# Design review of a minibinder against a YkoP-like protein

The binder covers a largely helical surface of a YkoP-like domain-containing protein from Bacillales, rich in aromatic and aliphatic side chains and dotted with arginines.

Target sequence: MNASLLWLWGHWDSIYQRCTRLQYVDKGNNIFRIVLLRYRGEPLVTSDEHMICPGDLIVKLHIHNYYFATLCKGVKDELRLVLLLRRHIMQSMPKMTAYLEKLERWEEVKGIVGTTMLHKGVEPLGFSISDVPMNWFFRYKRWYLRLMLRIIHPDGKGRVQRLKQDMPLKRVYMSKEQLLYRYGSGAHQPTGEGL

Starting binder, 86 residues: GIEELLEELIEAIEKGDKKEFKKTFIELLKEFAKLNGNDYEFDEDNEDEKKFLAAAEKAIDKDGKFKEFKLLLVYGLLEPYFFYFD

This is the structural model for those sequences.
């Protein structure tokens, strides 16, 4: 993406943040923005047998896509993008966890939840993965994936169809207990060394 | 909803209709705020909003050269739509 378009995206991103009131974990140094929401959807069960149920207070986890784009200038290979995203997620998790522990309503929070197409490789970081509702998925396929992948990927329309099959939108999540165990202040952090 | 506003926004760009673009863009921001449980009011004195609209209007004037701008709008505007589903 050229410098003029990236500059323009930065202004849009600022408008979007004010519109949504997303909270930066550490602007310019951490890939995450967050907001507190009441969870809607099917119950989410983690491997430690905790549950995130409809109506629970959760942290909705957002990748700061503008910031990630500034980190990934010139990268066109999908596998490299996934690996870079995974690395930045891994590097960002400890400070994000420390930020969440300072939230006034932290004691009420049951877990963290996000939605992404770039979900491969996050399970070793502690995330569980589940499907999104099918009607939401079909709207996503109609408006976003078809247009964005056809324009962004120079390989033509036939490869767009194969990429859609390989990049399903997924919900990623972790209980508060799992998050604190892996990334909390008491975790004696080897997490930056080899995830 | 948001899908219809995005189509209207793209049509305004293709017609070169700057007034309709601004109107539709503001309505789209209000819809994104509603998805997050917020009310949003457009602020003409905000520097980011002024710079974005000025750049968008300049891009609208350059017929046939807007592939990257349309892509930026679709990508940047659709992200909020997907990340506020329950």
């Amino acid at each position: 993406m050229n410098a003029s378009l990236l500059w323009l995206w930065g202004h849009w991103d600022s408008i979007y943040q004010r519109c949504t009131r997303l909270q930066y974990v550490d602007k310019g140094n951490n890939i995450f923005r967050i907001v507190l929401l009441r969870y809607r959807g099917e119950p989410l069960v983690t491997s430690d047998e905790h549950m995130i149920c409809p109506g629970d207070l959760i942290v909705k986890l957002h990748i700061h896509n503008y910031y990630f784009a500034t980190l990934c200038k010139g990268v066109k290979d999908e596998l490299r993008l996934v690996l870079l995203l995974r690395r930045h997620i891994m590097q960002s998790m400890p400070k994000m966890t420390a930020y969440l522990e300072k939230l006034e309503r932290w004691e009420e929070v049951k877990g963290i939840v996000g939605t992404t197409m770039l979900h491969k490789g996050v399970e070793p970081l502690g995330f569980s993965i589940s499907d999104v509702p099918m009607n939401w998925f079909f709207r996503y396929k109609r408006w976003y994936l078809r247009l964005m992948l056809r324009i962004i990927h120079p390989d033509g329309k036939g490869r767009v169809q194969r990429l859609k099959q390989d990049m399903p939108l997924k919900r990623v999540y972790m209980s508060k207990e799992q998050l604190l165990y892996r990334y909390g202040s008491g975790a004696h952090q080897p997490t930056g060394e080899g995830l | 909803g948001i899908e219809e506003l995005l189509e209207e926004l793209i049509e305004a760009i293709e017609k070169g209709d700057k007034k309709e673009f601004k109107k539709t863009f503001i309505e789209l921001l209000k819809e994104f705020a509603k998805l997050n449980g917020n009310d949003y009011e457009f602020d003409e004195d905000n520097e980011d909003e002024k710079k974005f609209l000025a750049a968008a209007e300049k891009a609208i004037d350059k017929d046939g050269k807007f592939k990257e701008f349309k892509l930026l709008l679709v990508y940047g505007l659709l992200e909020p739509y997907f990340f506020y589903f329950d």

Binder helices 2 and 3 lie against the target's N-terminal helix, around L8, W12 and I15. Helix 1 meets target W143 on another helix, helix 4 spans both patches, and the tail reaches target strand residues H62 and T115. All structures here are models, and the effects on binding are computed estimates that no experiment has tested.

Each step mutates the parent, meaning the best design so far. Mutated residues always belong to the binder, and their contact partners to the target.

Step 1. N38M, F69K and Y75F alter a loop asparagine that hydrogen-bonds to the backbone of target C19 and T20, a phenylalanine on L8, and a tyrosine on W9 and M148. The set is predicted to be neutral and is not kept. In a shifted pose, M38 retains only packing, K69 has no stable partner, and F75 moves to L147 and I151. New contacts from binder F32 and N36 may offset the losses.

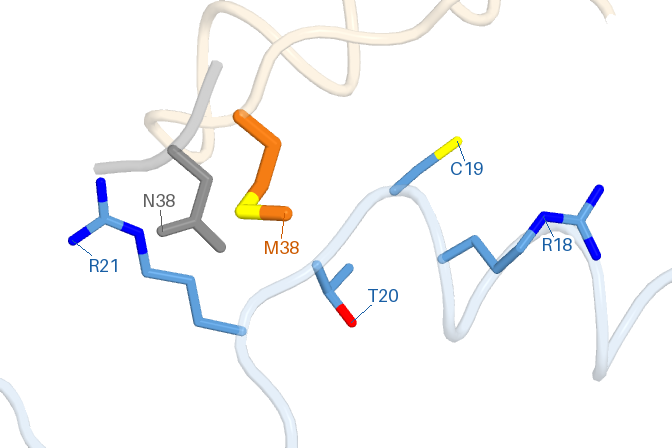
N38M beside target R18, C19, T20 and R21, with the old side chain gray, the new one orange and target residues blue. Throughout, dashed lines are the polar contacts of just the one model drawn; a bond that most other predictions lack is treated as absent in the text.

Step 2. E3M replaces a helix 1 glutamate that pairs with target R139 and rests on W143. It comes with A54E, which has no partner beforehand, and L77G, where leucine touches W12. Predicted affinity rises sharply, and this becomes the parent. M3 lies against W136 and W143, with a backbone hydrogen bond to the latter, while G77 only grazes W12 and E54 remains free. Binder E11 gains a salt bridge to target R150. Methionine may suit the aromatic patch, and glycine may let helix 4 settle, but their contributions cannot be separated.

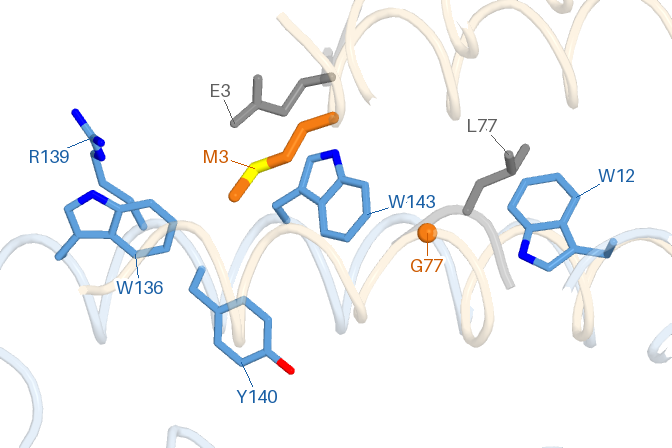
E3M and L77G with target W12, W136, R139, Y140 and W143.

Step 3. E49D, K67A and P80A change residues touching target I15 and R18, I151 and I152, and Y16, respectively. The variant ranks far lower. D49 keeps the R18 salt bridge but leaves I15, A67 hardly reaches I151, and A80 still meets Y16. Shorter side chains probably give up useful hydrophobic contact, and removing proline may loosen the tail.

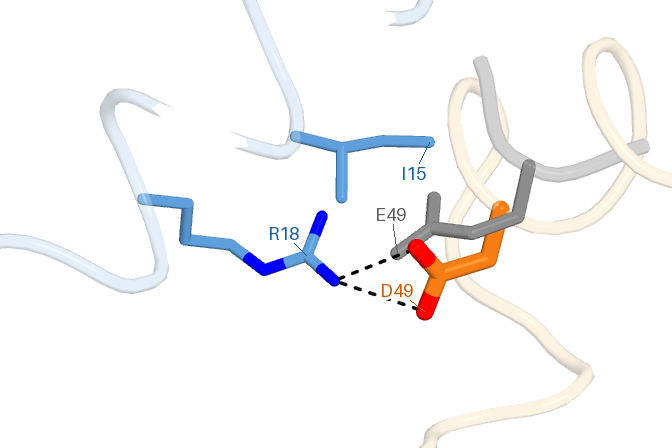
E49D beside target I15 and R18.

Step 4. N38D changes a contact with target R21, L72V trims a leucine lying on L5, L8 and W9, and D86E extends a terminal residue that brushes R40 and K60. Together they are predicted to weaken binding. D38 and E86 form salt bridges with R21 and R171, but V72 loses W9, and binder F85 leaves target T115 and L169. The added charge pairs apparently do not repay the lost packing.

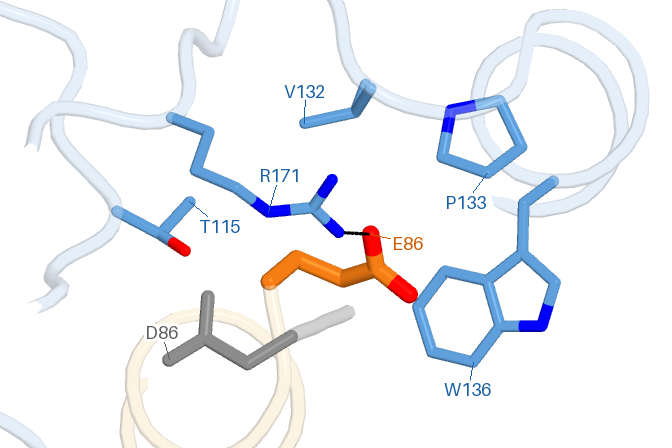
D86E with target T115, W136 and R171, the old binder overlaid on the new pose.

Step 5. E8Q changes a residue with no regular partner, E49Q neutralizes the glutamate on target I15 and R18, and G76A adds a methyl group where glycine skims W12. The design ranks higher and becomes the parent. The pose shifts, A76 sits against W12, and Q49 keeps I15 without the salt bridge. Binder F25 and L29 gain I15 and W12, respectively. Closer hydrophobic packing on this target helix is a plausible cause, though no single mutation can be credited.

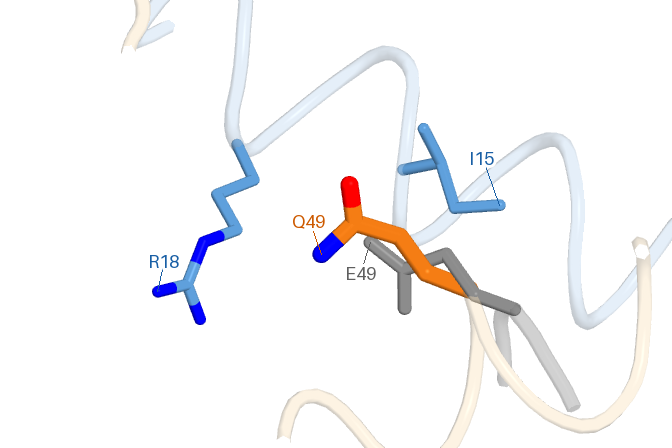
E49Q beside target I15 and R18.

Step 6. E11K reverses the charge paired with target R150, F52H replaces a ring lying among L8, W12 and I15, and L73I alters a residue without lasting contact. Predicted affinity falls steeply. The complex cannot be modeled reliably, so new contacts are unknown. Repulsion from R150 and a polar ring in a hydrophobic patch are both reasonable suspects.

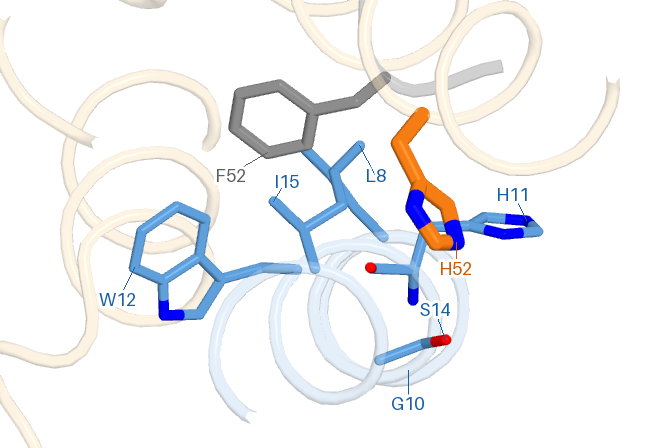
F52H overlaid on the earlier design's pose, near target L8, H11, W12 and I15.

Step 7. E11Q and E14A remove the glutamates paired with target R150, while L29E replaces a helix 2 leucine on W12, I15 and C19. The combination is predicted to be strongly deleterious. Again no dependable pose emerges. Burying a carboxylate among nonpolar groups is probably costly, as may be leaving R150 unpaired.

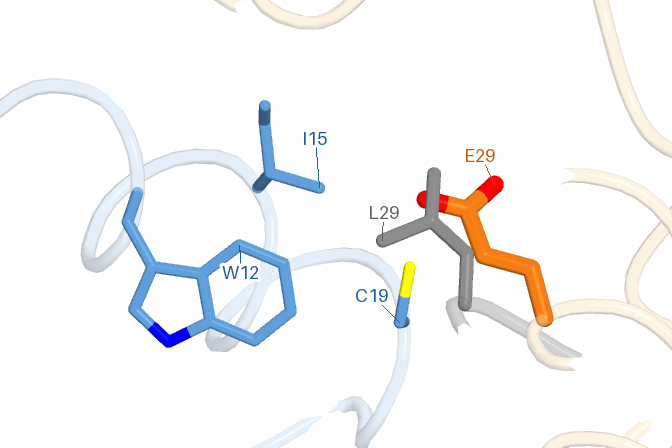
L29E with target W12, I15 and C19.

Step 8. F32M replaces a ring on target W12 and Y16, and A55G a methyl group just reaching W7 and L8. V74A shortens a helix 4 valine nestled among W143, Y144, L147 and M148. This variant ranks far below the parent. The binder shifts, M32 exchanges Y16 for C19, A74 has no stable contact, and binder E7 loses its packing on W143 and L147. Alanine likely leaves a gap, and glycine may destabilize helix 3.

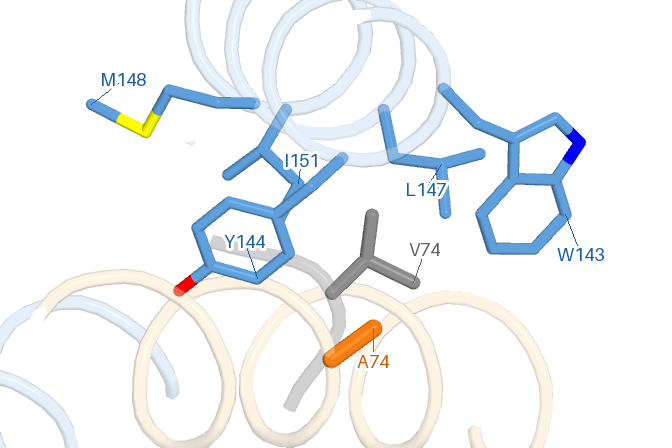
V74A with target W143, Y144, L147, M148 and I151.

Step 9. F32M and A55G recur, now with L71K, at a leucine touching target M148, I151 and I152. Predicted affinity drops markedly. In an altered pose, M32 keeps W12 and Y16, G55 grazes L8, and K71 retains only I152. The bridge from binder E11 to R150 disappears. Lysine seems poorly suited to this nonpolar patch, but the two shared mutations could account for both this result and the previous one.

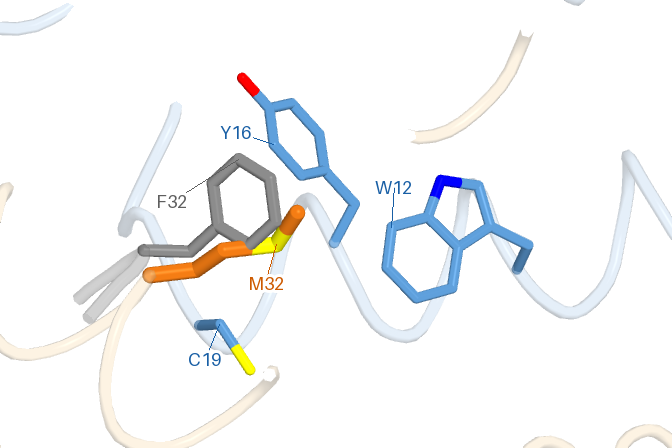
F32M with target W12, Y16 and C19.

Step 10. L6F, L72A and L78Y replace leucines on target W143, on L5, L8 and W9, and on Y140 and Y144, respectively. The set is predicted to be deleterious. Both new rings keep the old partners, whereas A72 holds only L8. As in step 4, a smaller residue at 72 accompanies the decline, suggesting that leucine's reach matters.

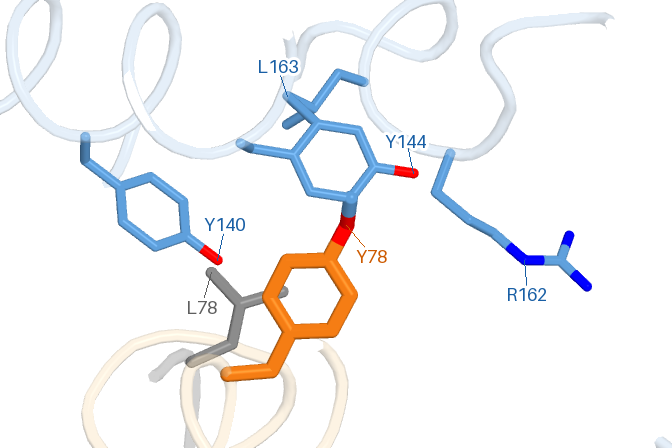
L78Y with target Y140, Y144, R162 and L163.

Step 11. E11I removes a salt bridge to target R150, Y75E replaces a tyrosine hydrogen-bonded to R159, and F83Y modifies a tail residue that skirts N65 and L118. These mutations are predicted to weaken binding greatly. The pose moves, with I11 lying against R150 and E75 touching M148 and pairing with R159. Y83 meets T115 and makes a backbone hydrogen bond to K60. Loss of the charge at 11 is a possible cause, consistent with steps 6 and 7.

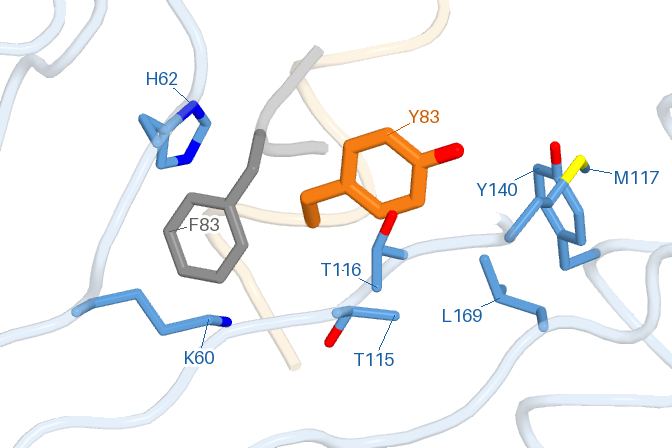
F83Y with target K60, H62 and T115, the old binder overlaid on the new pose.

Step 12. E7F replaces a glutamate that lies along target W143 and L147 and pairs with R146. Y84V and F85G remove tail rings, the first on target F68, L81, V82 and L118, the second on W9. Predicted affinity falls. F7 contacts R150 instead, V84 forms a hydrogen bond between its backbone and that of T115, and G85 makes only glancing contacts. The cost may lie in the lost salt bridge, the lost aromatic packing, or both.

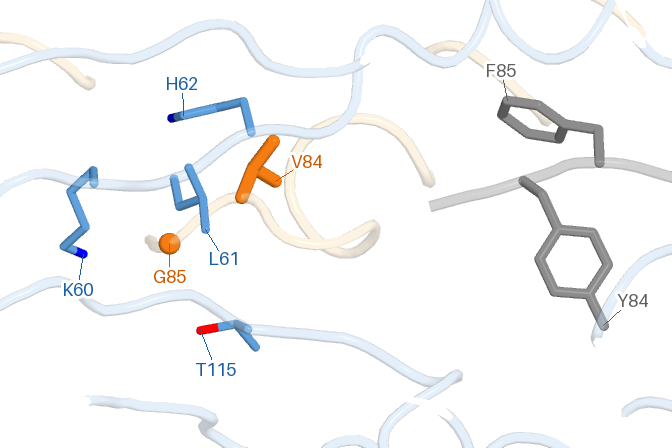
Y84V and F85G with target K60, L61, H62 and T115, the old binder overlaid on the new pose.

Step 13. E14D shortens a partner of target R150, L28M changes a leucine at the fringe of W12, and Y40W enlarges a loop ring on R18 and C19. The design ranks much lower. D14 keeps its salt bridge and M28 now rests on W12, but W40 loses R18, and binder N36 and N38 lose their hydrogen bonds to the T20 backbone. The larger ring may disturb the loop, although these changes do not fully explain so large a drop.

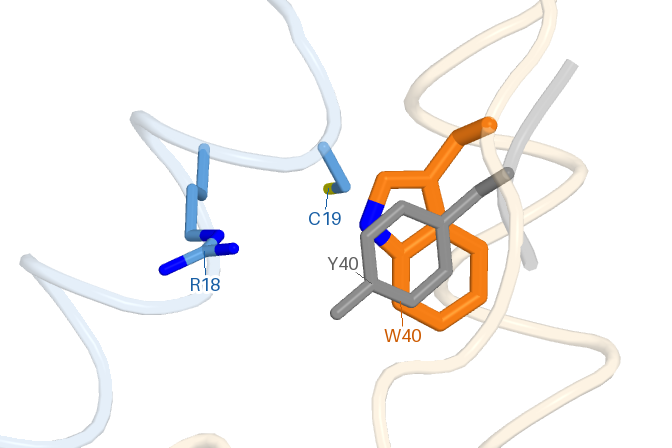
Y40W beside target R18 and C19.

Step 14. E7D shortens the glutamate on target W143, R146 and L147. G77Q adds a side chain where glycine brushes Y140 and W143, and F83H changes the ring lightly touching N65 and L118. A large fall in predicted affinity follows. With the pose displaced, H83 hydrogen-bonds to H62, but D7 scarcely reaches W143, Q77 finds no steady partner, and binder M3, I10 and E11 all lose interactions. The shorter acid or the added bulk at 77 may unseat helix 1.

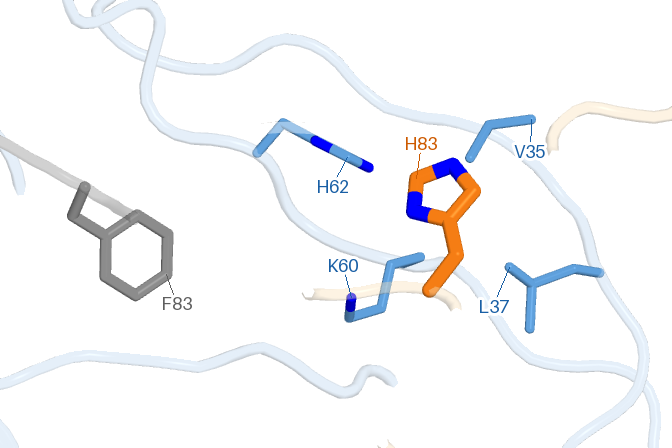
F83H with target V35, L37, K60 and H62, the old binder overlaid on the new pose.

Step 15. E68I replaces a glutamate that hydrogen-bonds to target N2 and touches L5. L72R changes the leucine on L5, L8 and W9, and L73R its neighbor, which has no regular partner. The variant ranks far lower and yields no trustworthy pose. Arginine probably fits poorly in the hydrophobic site at 72, and adjacent new charges may also disturb the binder's fold.

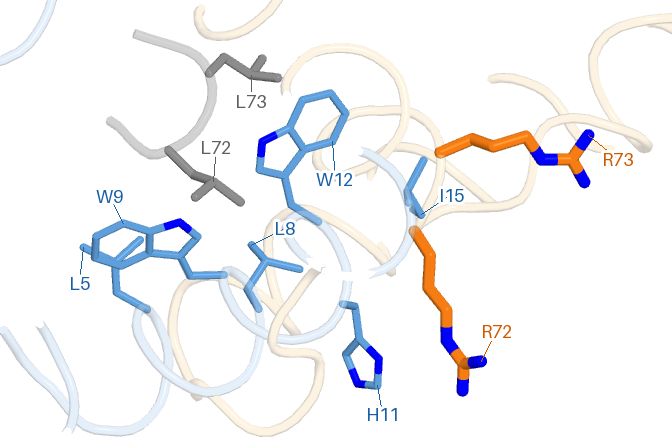
L72R and L73R overlaid on the earlier design's pose, near target L5, L8, W9 and W12.

The best design is the one from step 5, which ranks far above the start and has a confidently predicted interface. It carries E3M, A54E and L77G from step 2, plus E8Q, E49Q and G76A.

Final sequence: GIMELLEQLIEAIEKGDKKEFKKTFIELLKEFAKLNGNDYEFDEDNEDQKKFLEAAEKAIDKDGKFKEFKLLLVYAGLEPYFFYFD

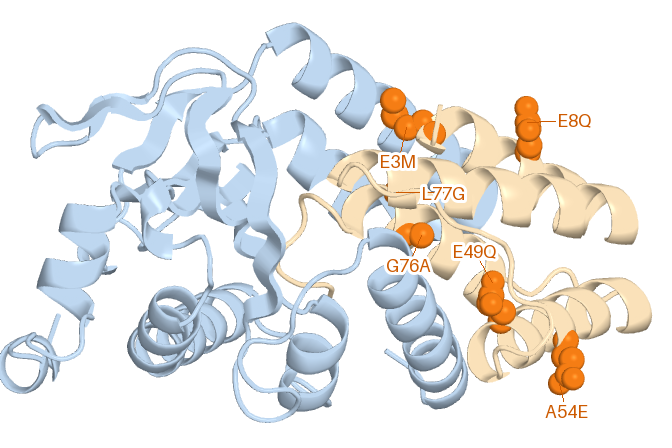
The final complex, with the target pale blue, the binder pale orange and side chains that differ from the start as orange spheres.

Because every step combines mutations, preferences at single positions are inferences. The predictions favor close hydrophobic coverage of both main target helices. Binder L29, F32, F52, L72 and A76 cover the patch around target L8, W9, W12 and I15, helped by a side chain at 49 long enough to reach I15. Binder M3, L71, V74 and L78 cover the stretch from target Y140 to I152, with glycine favored at binder position 77.

Around that core, the models favor glutamates at binder 7, 11 and 14 facing target R146 and R150, hydrogen bonds from binder N36 and N38 to the target T20 backbone, and aromatic residues at binder 84 and 85. They argue against shrinking the core side chains, placing charges among them, or trading their packing for extra salt bridges at the rim.